# Fitting a nanobody to a mixed polar and oily surface

An oily patch on a protein rewards being covered, but the charged and polar groups around it resist losing their water unless they gain a partner. This site, on a secreted protein from Saccharothrix, posed both problems at once, with valines and a tryptophan lying among arginines and glutamines. The binder was a nanobody of 118 residues.

Target sequence: MPPVDAECYVCSSASGERLHLWLKALPGGGVWAWLAESALPAVEFTREESDRLLTLWADLRRMLHAGESSDQLRCVVVTEVDSRQRTVLVYGLQEGFITYWRVGEPRDPVLLDLNAMDELIEAWTDVRT

Starting nanobody: QVQLQESGGGLVQAGGSLRLSCAGSGRTSGLVVMAWFRQAPGKEREFVSSIDLDNDETVYRDSVKGRFTIARDNAANAVYLQMNSLKPEDTAVYYCAAVDEERNLLYWGQGTQVTVSS

Modelled complex:
């Protein structure tokens, strides 16, 4: 169950699946994030990890808008401070959409079109403001 | 800049065992996680197991817990997947993956076929 002060953002994947991303600002510019459709727990990004994610999203969005594709998968690694356990978020760029999944997730990858990317970037940026 | 070579696939009867291996070569200093994925015909590639290269924490897809074991050899940047009690639904091409934190990249191997007959 998400914390009381988290906000829910609804995003539609390119396949039409409705996803519920819960976000909360953390001290020091970090972000707590939980995808309700995931079997995996929430991820706590430091400011630096959040900045890397936004940079990657902006790059992927730009490439998607330009009609590019790539065989090279991109990732963001989030390391929990206390346990040092790593969360790996993986992004691919196909013609017409971005694929997203989290290593260890038993579900199929999420397909993100240009509109979904814009909504995610806005939501994440708003939480950090 | 990282190349992954899988081996150990093959044909096995249901209930049998196989051990897959994956060796990484090239610029491997940034690797932090190694993993196995699989892809059955007509399906999307799915996560099977992973191991964290710093603390040896492992993660397993629910359907393989207790049957599959991932482990590694630090000296070789190699991982293996011990697959026991194999079922026909385990039939797939198995792919090794490695996560490079320095470059923010994930690398794939070429895949190795596992076929489980009843």
């Amino acid at each position: 169950m998400p914390p009381v002060d988290a906000e829910c953002y609804v995003c539609s994947s390119a396949s039409g699946e409705r996803l519920h991303l819960w976000l909360k600002a953390l001290p020091g510019g970090g972000v707590w994030a939980w995808l309700a459709e995931s079997a995996l727990p929430a991820v706590e990004f430091t400011r630096e990890e959040s900045d890397r994610l936004l940079t990657l999203w902006a790059d992927l969005r730009r490439m998607l808008h330009a009609g590019e594709s790539s065989d090279q998968l991109r990732c963001v690694v989030v390391t929990e401070v206390d346990s040092r356990q790593r969360t790996v978020l993986v992004y691919g760029l196909q013609e017409g959409f971005i694929t997203y999944w989290r290593v260890g997730e038993p579900r199929d990858p999420v397909l993100l079109d240009l509109n979904a990317m814009d909504e995610l970037i806005e939501a994440w940026t708003d939480v950090r403001t | 800049q990282v190349q992954l070579q899988e081996s150990g696939g093959g044909l096995v009867q249901a209930g049998g065992s196989l051990r897959l291996s994956c060796a990484g070569s090239g610029r491997t200093s940034g690797l932090v996680v190694m993993a196995w994925f699989r892809q059955a015909p007509g399906k999307e590639r799915e996560f099977v197991s992973s191991i964290d290269l710093d603390n040896d924490e492992t993660v397993y897809r629910d359907s393989v817990k207790g049957r599959f074991t991932i482990a590694r050899d630090n000296a070789a940047n190699a991982v293996y997947l011990q697959m026991n009690s194999l079922k026909p639904e385990d039939t797939a091409v198995y792919y090794c993956a490695a996560v490079d934190e320095e470059r923010n990249l994930l690398y794939w191997g070429q895949g190795t076929q596992v076929t489980v007959s009843s």

All structures and binding effects here were computed, not measured, and may be mistaken. Residues are numbered sequentially along each chain, not by an antibody scheme. A script chose the replacements, always in the nanobody, and each trial was built on and compared with the best design so far, called the parent.

At the start, the nanobody's CDR1 and CDR2 loops met the target's Arg86, CDR3 ran along the stretch around the target's Leu73 and Cys75, and the framework covered the target's Trp101.

## Trial 1: Asp52 to Lys, Asp54 to Asn, Asn55 to Lys

Both CDR2 aspartates formed salt bridges with the target's Arg86, while Asn55 grazed its Arg84. The replacements were predicted to weaken binding greatly, and no reliable pose emerged. Removing two negative charges and adding two positive ones beside arginines probably turned attraction into repulsion.

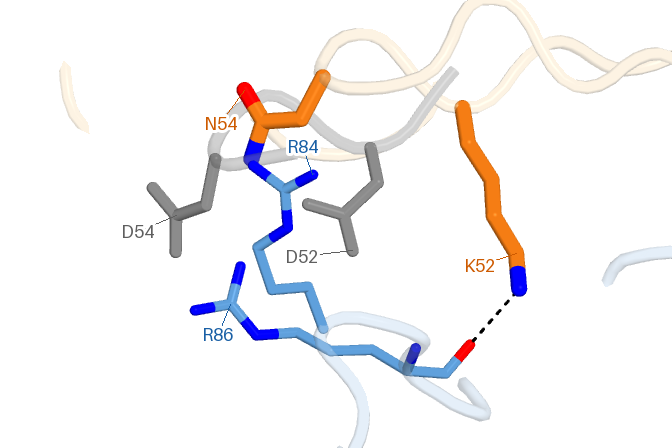
Asp52 to Lys and Asp54 to Asn near the target's Arg84 and Arg86, with old side chains in gray, new ones in orange and target residues in blue. In every panel, a dashed line is a polar contact in that particular model; only those that persist from model to model count as bonds in the text.

## Trial 2: Ser50 to Leu, Asp100 to Ile, Leu105 to His

Ser50 and Asp100 only brushed the target's Val103 and Cys75, respectively, and Leu105 rested against its Gln72. This variant was far inferior by the score and could not be placed with confidence. The modest original contacts did not explain so large a loss.

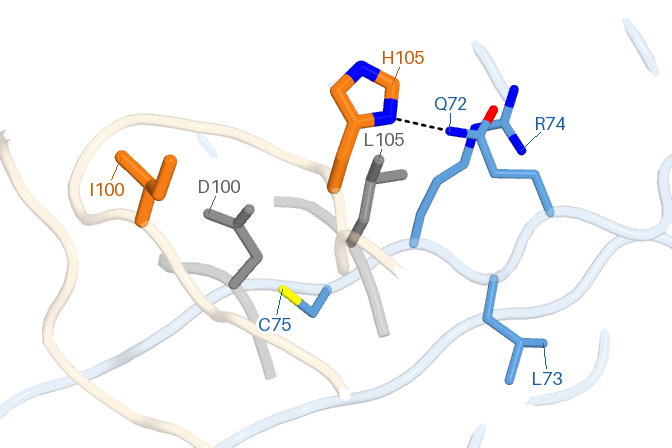
Leu105 to His and Asp100 to Ile beside the target's Gln72, Leu73, Arg74 and Cys75.

## Trial 3: Val32 to Tyr, Asp52 to Glu, Val99 to Phe

Val32 and Asp52 both met the target's Arg86, by packing and by charge, while Val99 lay against its Val88. Predicted binding fell sharply, leaving no trustworthy pose. Glutamate kept the charge, so its extra length or crowding by the two new rings may have been responsible.

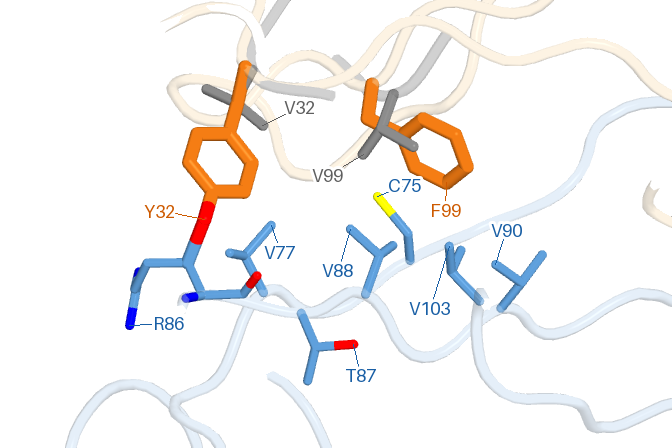
Val99 to Phe and Val32 to Tyr among target residues including Val77, Arg86 and Val88.

## Trial 4: Asp54 to Lys, Val99 to Ile, Leu106 to Arg

Asp54 paired with the target's Arg86, and Val99 touched its Val88. Leu106 covered the target's Leu73 and Val90, with a hydrogen bond joining its backbone to that of Leu73. The set was predicted to weaken binding severely, and its placement was uncertain. Lysine facing an arginine and arginine entering an oily patch were both plausible causes.

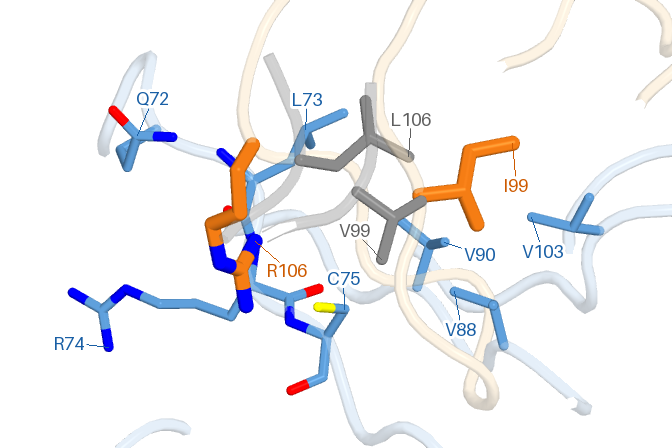
Leu106 to Arg and Val99 to Ile near the target's Leu73, Val88 and Val90, with the variant laid onto the parent's pose.

## Trial 5: Glu57 to His, Arg103 to Gln, Asn104 to Gly

Glu57 packed against and hydrogen-bonded to the target's Gln85. In CDR3, Arg103 had no lasting contact, and Asn104 bonded backbone to backbone with the target's Cys75. The variant was far superior by the score and became the parent.

His57 and Gly104 kept their predecessors' contacts, and Gln103 still had no steady partner, so the contacts did not account for the gain. Glycine may have let the loop settle more easily, or shedding a positive charge may have suited this arginine-rich site.

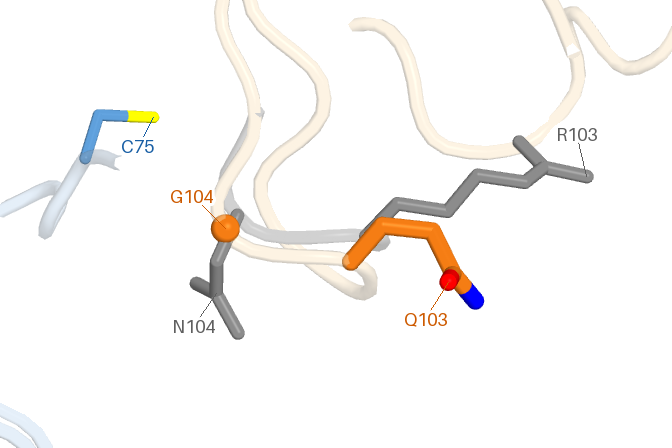
Asn104 to Gly and Arg103 to Gln beside the target's Cys75.

## Trial 6: Asn55 to Phe, His57 to Phe, Leu106 to Gln

In this parent, Asn55 hydrogen-bonded to the backbone of the target's Arg84, and His57 to its Gln85. Leu106 covered the target's Leu73, Val90 and Trp101, and its backbone bonded to Gln72 and Leu73. A large loss of binding was predicted, with no dependable pose. Phenylalanine side chains cannot make those CDR2 hydrogen bonds, which may have contributed.

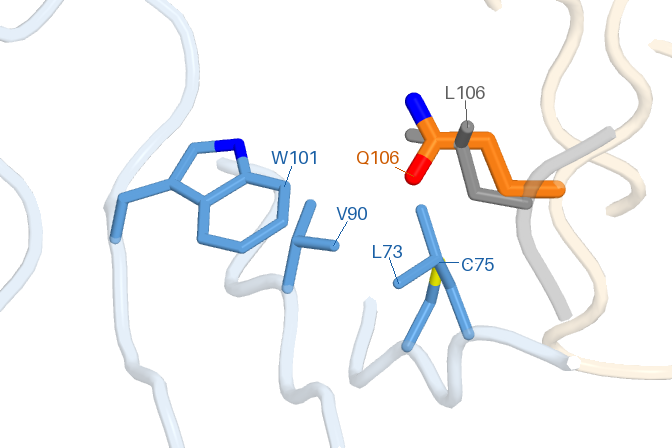
Leu106 to Gln near the target's Leu73, Cys75, Val90 and Trp101.

## Trial 7: Asp100 to Glu, Leu105 to Glu, Leu106 to Gly

Asp100 skimmed the target's Cys75, Leu105 leaned on its Gln72 and Arg74, and Leu106 filled the patch by its Leu73. The variant was about level by the score, so the parent stayed.

Both glutamates made only glancing contact, and Gly106 kept the backbone bonds without the packing. The pose shifted, bringing the nanobody's Val33 onto the target's Val103 and its Ala35 onto the target's Trp101, while its Phe47 lost contacts. Repacking may have offset the missing leucines.

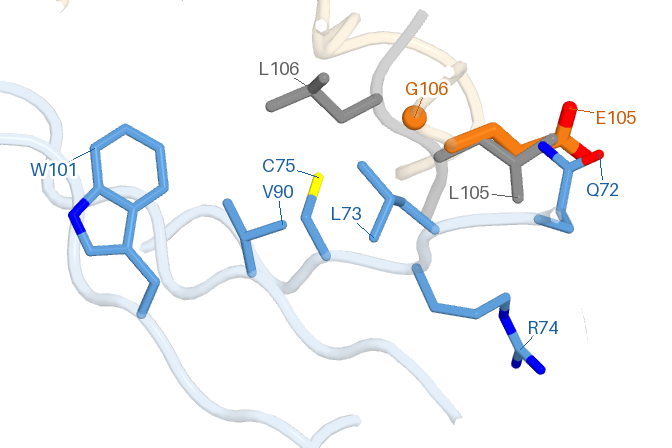
Leu106 to Gly and Leu105 to Glu near the target's Gln72, Leu73, Arg74 and Val90.

## Trial 8: Asp52 to Tyr, His57 to Phe, Leu106 to Ile

Asp52 bridged to the target's Arg86, His57 bonded to its Gln85, and Leu106 sat on its Leu73, Val90 and Trp101. These replacements were predicted to weaken binding markedly and gave no credible pose. Losing two polar CDR2 interactions seemed a likely cause, although isoleucine's different branching could also have mattered.

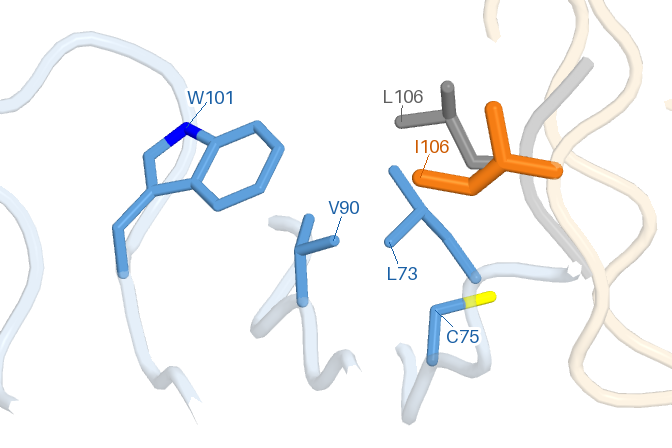
Leu106 to Ile beside the target's Leu73, Cys75, Val90 and Trp101.

## Trial 9: Asp100 to Ser, Glu101 to Asp, Leu106 to Gln

Within CDR3, Asp100 lightly touched the target's Cys75, Glu101 lay on its Val77, and Leu106 covered the patch around its Val90. By the score, the result was far inferior, and no pose was convincing. Shortening Glu101 or pushing a long polar side chain into that patch may have disturbed the loop.

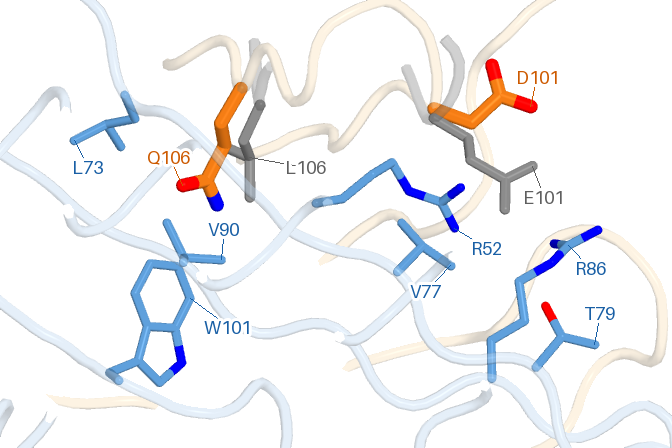
Leu106 to Gln and Glu101 to Asp near the target's Leu73, Val77, Arg86 and Val90.

## Trial 10: Val33 to Gly, Asn55 to Gln, Gly104 to Tyr

Val33 grazed the target's Arg86 and Val88, while Asn55 and Gly104 bonded to the target's backbone at Arg84 and Cys75, respectively. Binding was predicted to weaken substantially, and the complex had no reliable arrangement. Removing one glycine and introducing another could have altered two loops, but no single cause stood out.

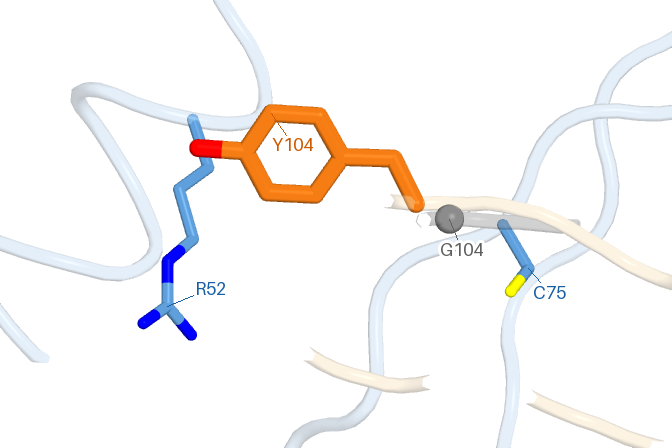
Gly104 to Tyr near the target's Arg52 and Cys75.

## Trial 11: Val33 to Ile, Leu105 to Asp

Val33 made only faint contact with the target's Arg86 and Val88, and Leu105 packed against its Gln72 and Arg74. The pair was predicted to strengthen binding and was carried forward.

Ile33 now packed on the target's Arg86. Asp105 kept the Gln72 contact and formed a salt bridge with the target's Arg74, which also gained hydrogen bonds to the backbone of the nanobody's Gln103 and Gly104. Both packing and charge pairing probably helped. Glutamate at 105 had made no such bridge in trial 7, so reach or neighboring residues apparently mattered as well as charge.

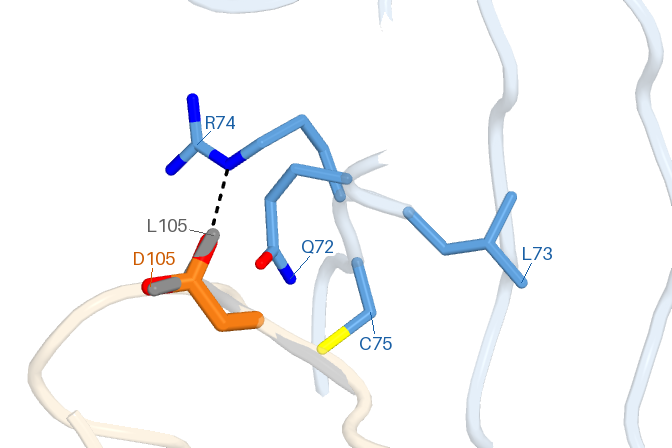
Leu105 to Asp beside the target's Gln72, Leu73, Arg74 and Cys75.

## Trial 12: Asn55 to Lys, His57 to Phe, Gln103 to Asn

Asn55 now merely brushed the target's Arg84, His57 still bonded to its Gln85, and the backbone of Gln103 bonded to its Arg74. The variant proved far inferior by the score, with an unresolved pose. A lysine near the target's arginines and the loss of histidine's hydrogen bond were reasonable suspects.

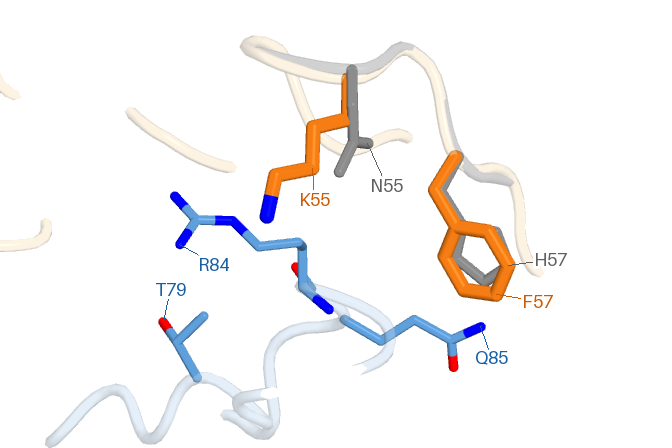
Asn55 to Lys and His57 to Phe near the target's Thr79, Arg84 and Gln85, with the variant laid onto the parent's pose.

## Trial 13: Asp54 to Tyr, Val99 to Met, Gln103 to Val

Asp54 formed a salt bridge with the target's Arg86, Val99 touched its Val88, and Gln103 made a backbone hydrogen bond to its Arg74. Together, the replacements were predicted to weaken binding greatly.

In a shifted pose, Met99 reached the target's Cys75 as well as Val88. However, Tyr54 hardly met the target's Arg86, the new valine had no stable contact, and the nanobody's His57 lost its hydrogen bond. The polar losses, especially the salt bridge, probably outweighed the added packing.

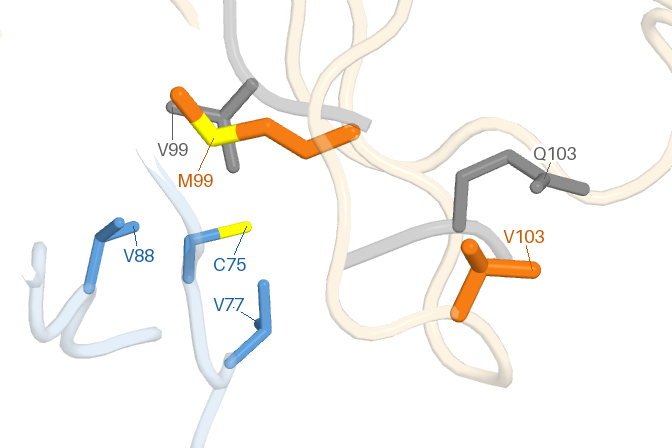
Val99 to Met and Gln103 to Val near the target's Cys75, Val77 and Val88.

## Trial 14: Asp54 to Gln, His57 to Gln, Gly104 to Tyr

Asp54 paired with the target's Arg86, His57 bonded to its Gln85, and Gly104 made backbone bonds to its Arg74 and Cys75. The score rated this variant far inferior.

The pose moved, and Gln54 offered the target's Arg86 only a neutral hydrogen bond, while Gln57 packed without bonding. Tyr104 reached the target's Arg52 and kept the Cys75 bond, but both CDR3 backbone bonds to Arg74 disappeared. One new packing contact apparently could not repay these losses.

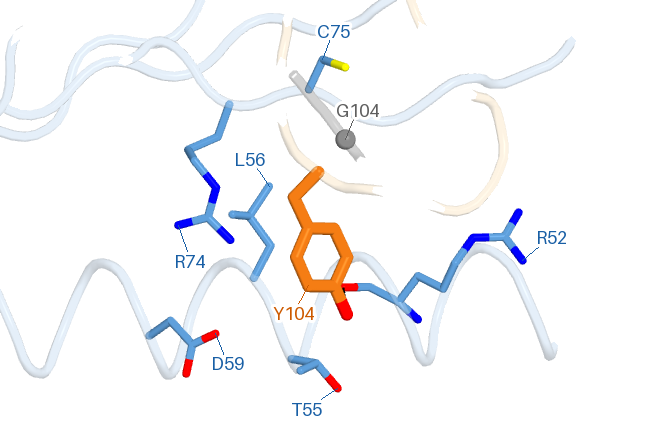
Gly104 to Tyr near the target's Arg52, Thr55, Leu56, Arg74 and Cys75.

## Trial 15: Val99 to Met, Gly104 to Ile, Leu106 to Asn

Val99 touched the target's Val88, and Gly104 bonded to its Arg74 and Cys75. Leu106 combined backbone bonds with packing on the target's Leu73, Val90 and Trp101. The variant was superior by the score and replaced the parent.

The pose shifted, with Met99 spanning the target's Cys75, Val77 and Val88. Ile104 traded the backbone bonds for packing on the target's helical Arg52, Thr55 and Leu56, and Asn106 bonded to the backbone of its Cys75. The nanobody's Phe37 moved from the target's Trp101 to its Leu73, possibly standing in for Leu106. His57 lost its hydrogen bond, but unlike in trials 13 and 14, Asp54 remained. Broader hydrophobic coverage probably helped, though no replacement could be credited alone.

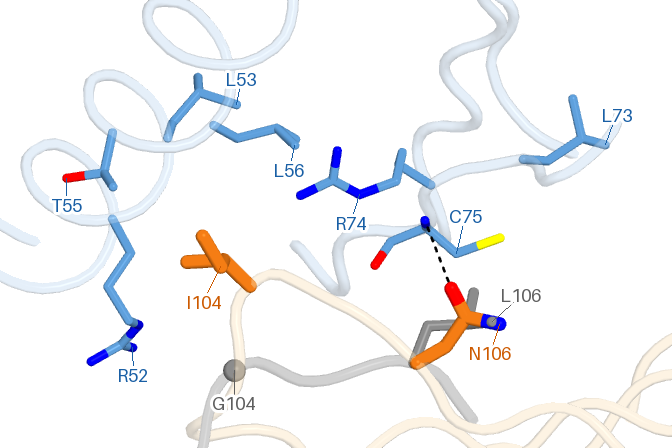
Leu106 to Asn and Gly104 to Ile near the target's Arg52, Thr55, Leu56 and Cys75, with the parent laid onto the variant's pose.

## What the target wanted from a binder

The best design combined the replacements from trials 5, 11 and 15. It was far superior to the start by the score, with a confidently predicted interface.

Final nanobody: QVQLQESGGGLVQAGGSLRLSCAGSGRTSGLVIMAWFRQAPGKEREFVSSIDLDNDHTVYRDSVKGRFTIARDNAANAVYLQMNSLKPEDTAVYYCAAMDEEQIDNYWGQGTQVTVSS

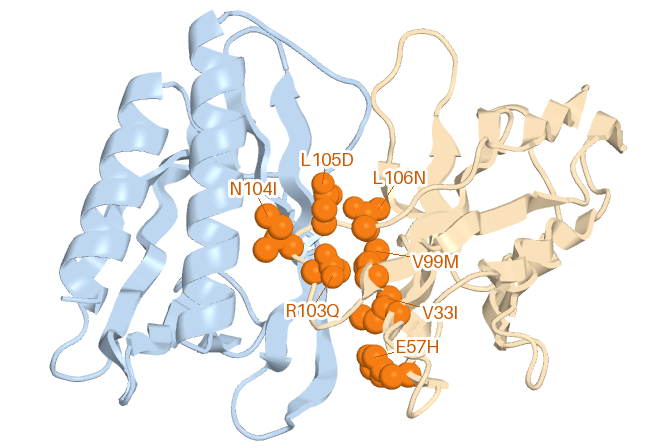
The final complex, with the target in pale blue, the nanobody in pale orange and side chains that differ from the start as orange spheres.

The predictions favored acidic partners for the target's arginines: the nanobody's Asp52, Asp54 and Glu101 at Arg86, and its Asp105 at Arg74. Small polar Asn55 and the ring of His57 met the target's Gln85.

They also favored aliphatic side chains on the nanobody, with Val32, Ile33 and Met99 over the target's strands and Ile104 against its helix. The framework aromatics Phe37, Phe47 and Trp108 covered the region around the target's Leu73, Val90, Trp101 and Val103. The nanobody's position 106 depended on context, accepting leucine, glycine or asparagine in different poses.

The predictions argued most consistently against replacing the nanobody's Asp52 or Asp54, adding lysine to CDR2, or placing phenylalanine at 57, tyrosine at 104 or glutamine at 106. Since these changes always came with others, the warnings describe patterns, not isolated effects. Overall, the models preferred a binder that kept acids on the arginines while extending its hydrophobic cover.